# A nanobody interface on a Nocardiaceae PAS domain

The surface covered by the nanobody combined a short glycine- and serine-containing loop with neighbouring helices that offered small polar groups and aliphatic side chains. It belonged to a PAS domain-containing protein from Nocardiaceae, possibly represented here by a single domain.

Target sequence: MRSDRATTLHDGSGALAFYNSACSNLLGYDSGELALLGSSAVLHPADTEALADATARAYAALDGSADARLRLVHKDGGAVEVDLELSRVQVGDRRYLLVESTPVAPAA

Starting nanobody: QVQLVESGGGLVQPGRSLRLSCAASGYDFRFNVVAWYRQAPGKQRELVASITSNGITNYADSVKGRFTISRDNGKNTVYLQMNSLKPEDTAVYYCNVPLSGYWGQGTQVTVSS

Predicted complex (target, then binder):
């Protein structure tokens, strides 16, 4: 896992269990704000179906993975288009959904 | 482990109304988007409506103007008010939150045709 990718872990209910500092850099929230907001506060409202579909595909896939392109919402209100990679992972006895977000590269 | 429980479905005639409820045990809806989906036999599950933690709503075109999603954070419950029901609204209705791997049994809505 690249240390500079925005990374979250979610339990089976979808609740945020972990995030790294790259999430804060991508979305402009400080660490306390992002933890309080949870996963749903940063999803663009029009992309609820796209995320639910990708989640279902990751849970159903034999290799436990899926990807999607959708939008997150920066603290200042602007949309940030990202490529999401979703993976089922197991840490100890618990299963999580690992979500890695890569900004879609803007034109120069 | 969290469970979302849908209720309020039934058999109704076209033009009638139903109100669906989505209640969570062990989960706090206050900070999450909650969405209603439906799945008719032989079709893929589709989004019907969603509501953000601060009340912003989104609707599928096929239900806009007829369905209303709302939340009551005091009761940790999200509702779908379905007015002017049509036979094409017949489906099992589910509620879900982003990134959840859990889908309940849903609640059946059948509009006579």
């Amino acid at each position: 896992m690249r240390s500079d990718r925005a990374t979250t872990l979610h339990d089976g209910s979808g609740a945020l269990a972990f995030y790294n500092s790259a999430c804060s850099n991508l979305l402009g929230y400080d660490s306390g704000e992002l933890a309080l907001l949870g996963s749903s506060a940063v999803l663009h409202p029009a992309d609820t179906e796209a995320l639910a579909d990708a989640t279902a595909r990751a849970y159903a896939a034999l290799d436990g993975s899926a990807d999607a392109r959708l939008r997150l919402v920066h603290k200042d209100g602007g949309a940030v288009e990202v490529d999401l990679e979703l993976s089922r992972v197991q840490v100890g006895d618990r299963r999580y959904l690992l979500v890695e977000s890569t900004p879609v590269a803007p034109a120069a | 482990q969290v469970q979302l429980v849908e209720s309020g479905g039934g058999l109704v005639q076209p033009g009638r109304s139903l109100r669906l409820s989505c209640a969570a045990s062990g989960y706090d809806f206050r900070f999450n988007v909650v969405a209603w989906y439906r799945q008719a036999p032989g079709k893929q599950r589709e989004l019907v409506a969603s509501i953000t933690s601060n009340g912003i709503t989104n609707y599928a075109d096929s239900v806009k103007g007829r369905f209303t999603i709302s939340r009551d954070n005091g009761k940790n419950t999200v509702y779908l008010q379905m007015n002017s029901l049509k036979p094409e609204d017949t489906a099992v209705y589910y509620c879900n939150v982003p990134l959840s791997g859990y889908w309940g049994q849903g609640t059946q809505v059948t509009v006579s045709s």

All structures and effects on binding were computed predictions, plausible estimates that were never measured. Numbering runs sequentially along each chain and follows no antibody convention.

In the starting model, binder CDR3 hydrogen-bonded to target Gly12 through Ser100 and Gly101, while its Pro98 and Leu99 rested against target Leu51. CDR1 met target Ser13 and Ser40, and CDR2 lay over target Pro45 and Thr48. Each variant was made from, and compared with, the best design so far, called the working design. All edits were to the binder.

## CDR3 and the target's Gly12 loop

Once Asn58→Trp, Pro98→Tyr and Gly101→Leu were in the sequence, predicted affinity was far lower. No reliable binding pose emerged. Pro98 had nestled against target Ser40, Leu43 and Leu51, where tyrosine may have been too bulky, although the other edits could also have contributed.

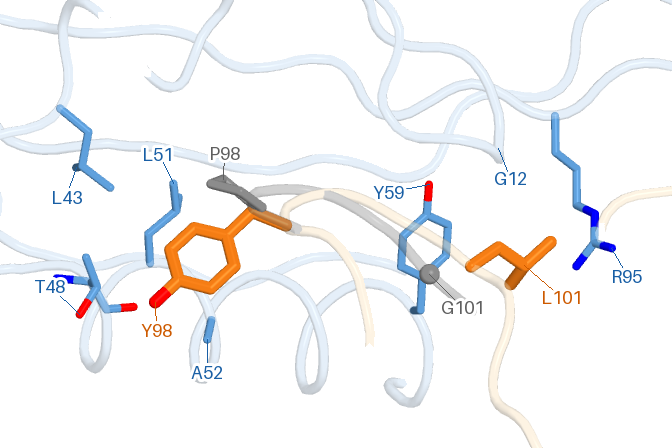
Pro98→Tyr and Gly101→Leu near target Gly12, Leu43 and Leu51, with old side chains gray, new ones orange and target residues blue. In every panel, a dashed line is a polar contact in that particular model; the text counts only contacts that most of the models share.

Carrying Asn32→Ile, Gly101→Gln and Tyr102→Asp, the binder formed a modelled interaction that roughly matched the working design's, and the edits were not kept. Gln101 preserved the backbone hydrogen bond with target Gly12 and reached target Tyr59, whereas Asp102 gave up tyrosine's packing against the loop. Position 32 stayed peripheral, and the gain and loss may have cancelled.

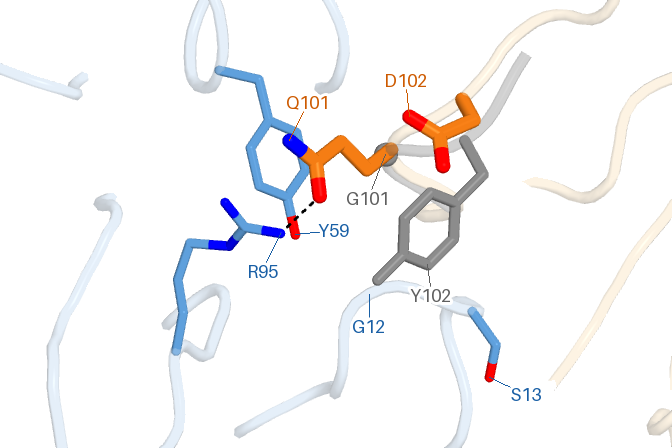
Gly101→Gln and Tyr102→Asp beside target Gly12, Ser13 and Tyr59.

The variant with Phe31→Arg, Leu99→Pro and Ser100→Phe showed greatly reduced predicted binding and could not be placed with confidence. Leu99 had contacted target His10, Ser39 and Leu51. Proline probably could not replace that packing, and phenylalanine lacked Ser100's hydroxyl.

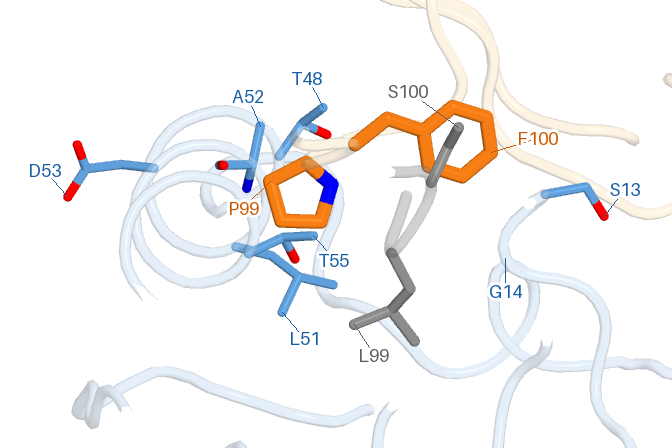
Leu99→Pro and Ser100→Phe, laid onto the working design's pose, near target Ser13 and Leu51.

With Leu99→Phe, Ser100→Pro, Gly101→His and Tyr102→Thr in place, expected affinity fell sharply. These edits rewrote the whole CDR3 segment that had held the target's Gly12 loop. Proline may have distorted its backbone, but the pose was too uncertain to tell.

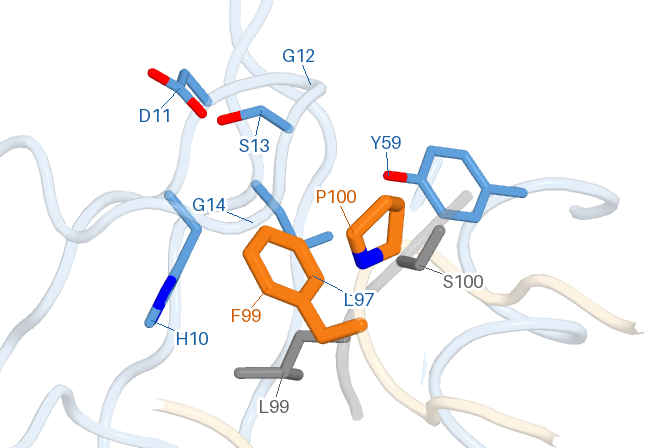
Leu99→Phe and Ser100→Pro near target His10, Gly12 and Ser13.

## CDR1, CDR2 and the surface around target Ser40

Bearing Tyr27→Asn, Asn58→Arg and Tyr102→Gln, the binder was predicted to interact more weakly than the working design, without a dependable pose. Both tyrosines had leaned on target Ser13, suggesting that smaller amides covered this loop less well than aromatic rings.

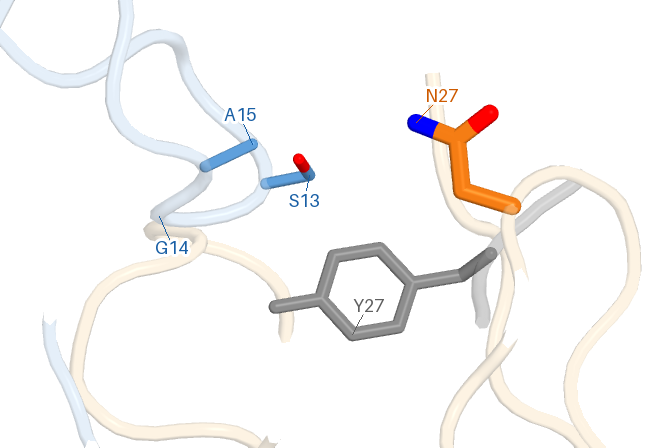
Tyr27→Asn, laid onto the working design's pose, beside target Ser13, Gly14 and Ala15.

The variant combining Phe29→Ile, Asn32→Ser, Thr52→Tyr and Ser100→Gly showed reduced computed binding. Thr52 had rested on target Pro45 and Ser100 had bonded to target Gly12, while the other two positions made little contact. The new arrangement was unresolved, so the cause remained unclear.

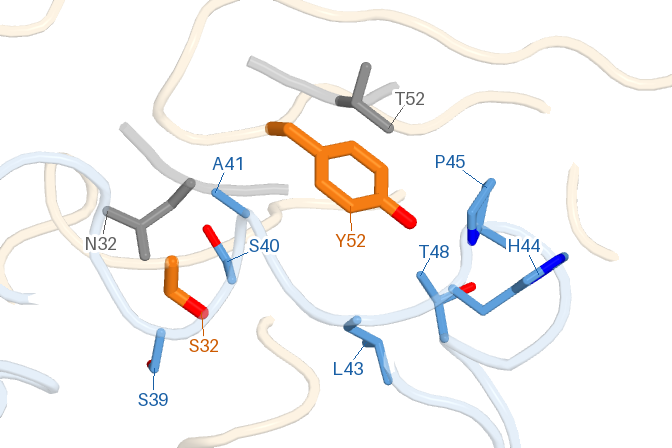
Thr52→Tyr and Asn32→Ser near target Ser40, Leu43 and Pro45.

Once Phe31→Gly, Val33→Leu and Ser100→Gly were introduced, predicted affinity was much lower. Val33 had packed against target Ser40 and bonded to it through the backbone, but no trustworthy pose showed what became of this contact. Adding glycine to two loops at once may have made them too flexible.

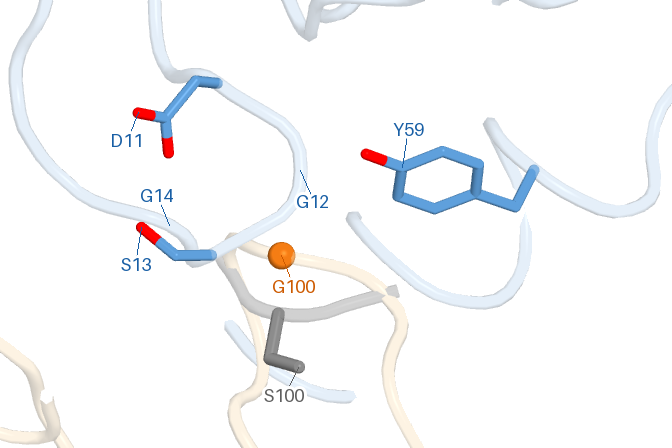
Ser100→Gly beside target Gly12, Ser13 and Gly14.

Carrying Phe31→Asn, Asn32→Ser, Thr52→Lys and Pro98→Val, the binder was expected to interact about as strongly as the working design, which remained the starting sequence. Ser32 gained a backbone hydrogen bond to target Ser40, and Lys52 bonded to the target backbone at Ser40, Ala41 and Leu43. Asn31 stayed marginal, and Val98 kept only target Leu51 among proline's partners. The added polar contacts may merely have offset lost packing.

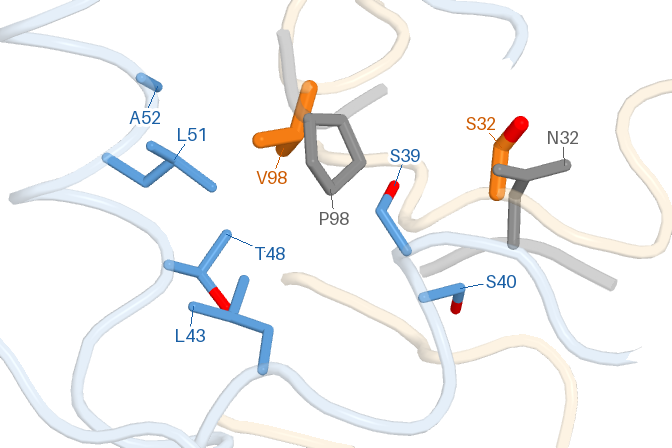
Pro98→Val and Asn32→Ser near target Ser40, Leu43 and Leu51.

The variant with Asn32→Gln, Val33→Leu, Thr52→Asn and Pro98→Val showed greatly improved predicted binding and became the working design. Leu33 retained valine's hold on target Ser40 and extended to target Thr48, while Val98 lay against target Leu51 and Ala52. Asn52 relinquished threonine's packing on target Pro45, but binder Gln32 and the unedited Ser53 gained backbone hydrogen bonds to target Ser40.

Aliphatic side chains thus met a largely nonpolar helical patch beside a more fully bonded serine. Leu33 and Val98 had each appeared earlier without an overall gain, so the benefit plausibly depended on the combination.

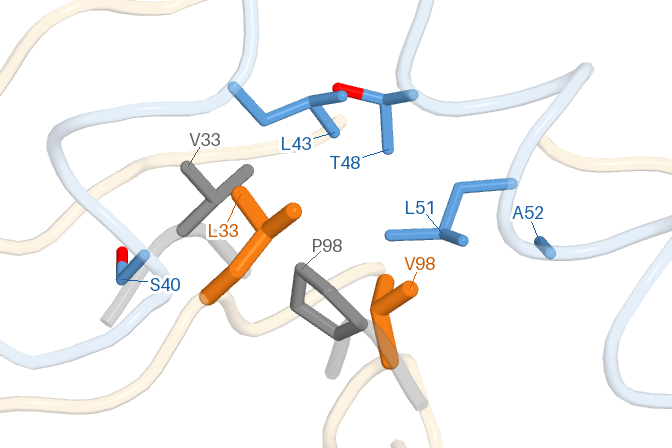
Pro98→Val and Val33→Leu near target Ser40, Thr48, Leu51 and Ala52.

## The patch around target His10 and Leu51

Once Asn52→Tyr, Asn58→Tyr, Val97→Tyr and Leu99→Trp were added, modelled affinity was lower. Trp99 spread onto target Gly14 and Val99 and hydrogen-bonded to target Ser39, while Tyr52 covered the region from target Ser40 to Pro45. However, the pose shifted: Tyr97 found no steady partner, and binder Leu33, Tyr37 and Leu47 lost their packing on target Ser40, Ala52 and Thr48, respectively. The large rings apparently won local contacts at the expense of the overall fit.

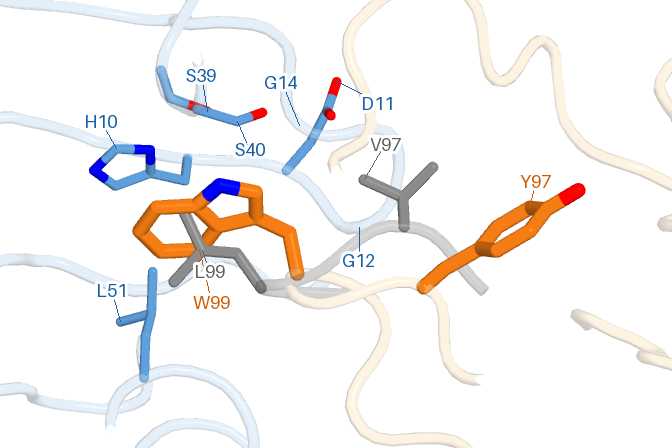
Leu99→Trp and Val97→Tyr near target His10, Gly14, Ser39 and Leu51.

With Tyr27→Asp, Asn52→Gln, Leu99→Arg and Ser100→Arg, the binder formed a far weaker predicted interaction and had no well-defined pose. Leu99 had sat among target His10, Leu51 and Leu97, probably a costly place to bury a charge. Tyr27's ring and hydroxyl were also removed from beside target Ser13.

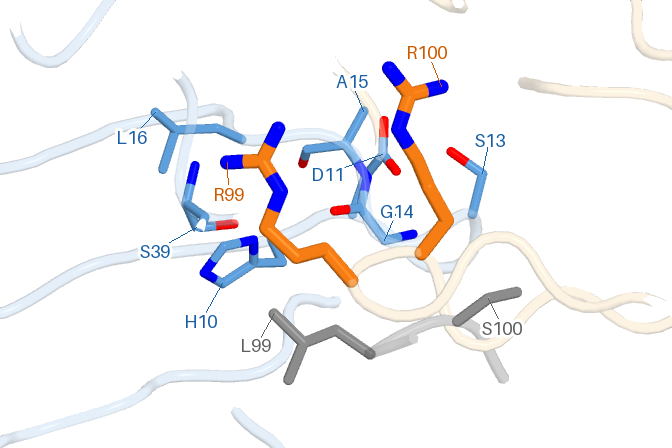
Leu99→Arg and Ser100→Arg, laid onto the working design's pose, near target His10, Asp11 and Ser13.

The variant containing Ser50→Asn, Ser53→Thr and Val98→Gln showed sharply reduced computed binding, and its placement was uncertain. The serines had hydrogen-bonded to target Thr48 and Ser40, respectively. Larger residues may have disturbed those bonds, and polar glutamine probably suited target Leu51 and Ala52 less well than valine.

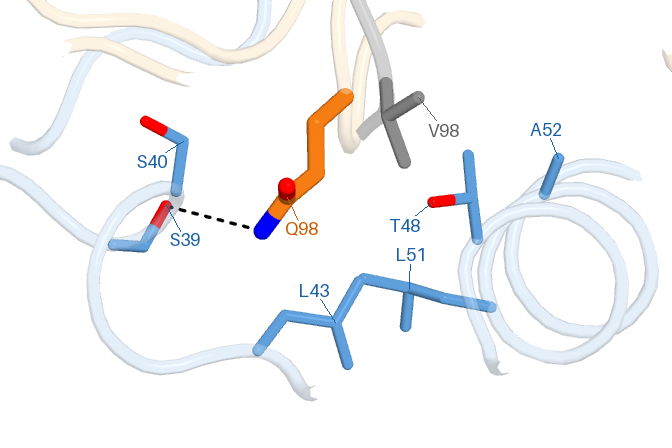
Val98→Gln near target Thr48, Leu51 and Ala52.

## The CDR1 rim and the CDR3 tip

After Phe31→Asp, Gln32→Asn and Ser100→Ala, expected affinity was far lower. The replaced residues had engaged target Leu36, Ser40 and Gly12, respectively. A charge beside target Leu36 may have been unfavorable, but without a credible pose the contacts offered no firm explanation.

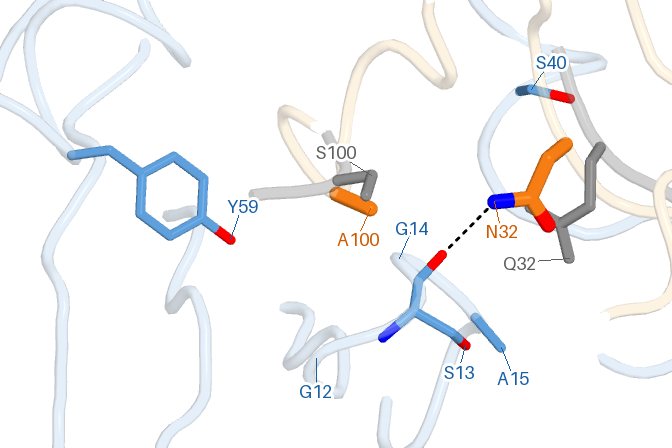
Ser100→Ala and Gln32→Asn near target Gly12, Ser13 and Ser40.

Carrying Phe31→Leu, Leu99→Met, Ser100→Thr and Gly101→Ser, the binder formed a much weaker modelled interaction than the working design. Leu31 lost target Leu36, Met99 lost target Leu97, and positions 100 and 101 stopped hydrogen-bonding to target Gly12. A new bond from binder Tyr102 to that glycine apparently did not compensate.

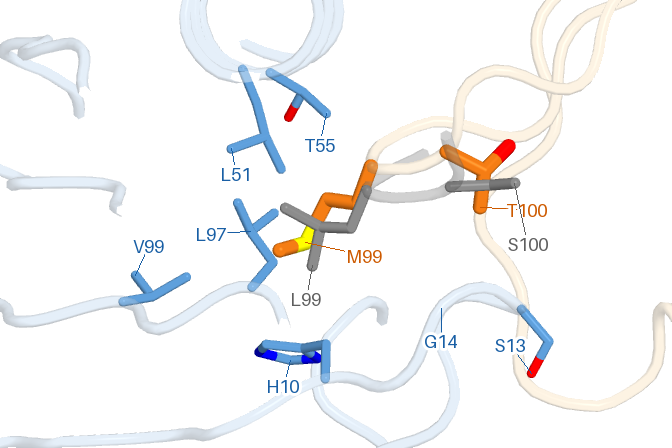
Leu99→Met and Ser100→Thr near target His10, Ser13, Leu51 and Leu97.

The variant with Phe31→Trp, Val98→Ile and Leu99→Phe showed reduced predicted binding. Ile98 kept valine's partners, Trp31 added a backbone hydrogen bond to target Ser40, and Phe99 additionally reached target Ser39 and Val99. These richer contacts did not explain the decline.

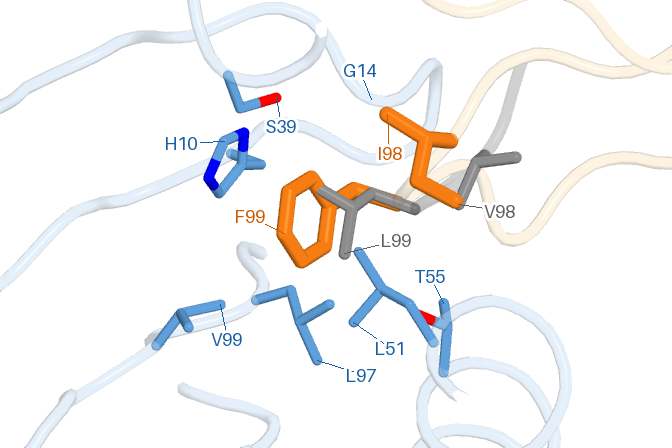
Leu99→Phe and Val98→Ile near target His10, Ser39, Leu51 and Val99.

Once Asp28→Thr, Phe31→Asn and Ser100→Gly were in the sequence, predicted affinity was higher, and the edits were kept. Position 28 still made no stable contact, Asn31 only grazed target Leu36, and Gly100 gave up serine's bond to target Gly12. Binder Leu47 also left target Glu49, and binder Ser50 lost its bond to target Thr48, so the contacts did not account for the gain. Glycine might have eased the CDR3 turn, but only in this context, since both earlier variants containing it had fared worse.

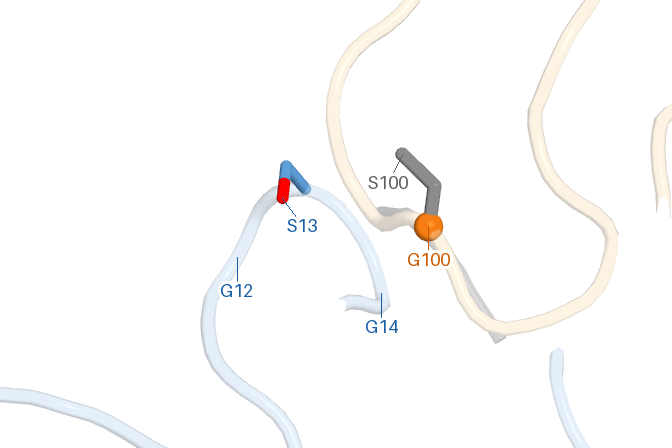
Ser100→Gly beside target Gly12, Ser13 and Gly14.

## The interface as a whole

The best design combined Asp28→Thr, Phe31→Asn, Asn32→Gln, Val33→Leu, Thr52→Asn, Pro98→Val and Ser100→Gly. Its predicted binding was far better than that of the starting nanobody, although its interface was modelled with only moderate confidence.

Final sequence: QVQLVESGGGLVQPGRSLRLSCAASGYTFRNQLVAWYRQAPGKQRELVASINSNGITNYADSVKGRFTISRDNGKNTVYLQMNSLKPEDTAVYYCNVVLGGYWGQGTQVTVSS

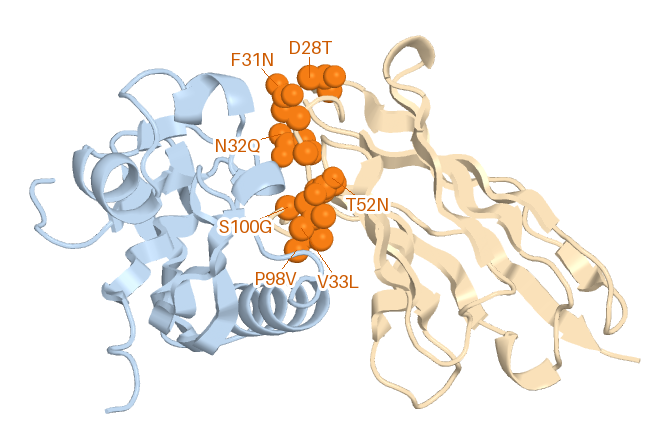
The final complex, with the target pale blue, the binder pale orange and side chains that differ from the start as orange spheres.

The predictions favored medium-sized aliphatic side chains at the centre: binder Leu33 on target Ser40 and Thr48, Val98 on target Leu51 and Ala52, and Leu99 on target His10 and Leu51. Backbone hydrogen bonds tied binder positions 33 and 53 to target Ser40, and Gly101 to target Gly12. Around them, binder Tyr27 and Tyr102 supplied aromatic cover for target Ser13, while binder Ile56 and Asn58 met target Pro45. Small neutral residues sufficed at binder positions 31 and 100.

The predictions disfavored every variant that replaced binder Leu99, as well as those with tyrosine, glutamine or isoleucine at 98, proline at 100, or a charge at 31. Because edits always came in groups, these preferences remained inferences. Together they favored compact nonpolar packing with intact backbone hydrogen bonds over added bulk.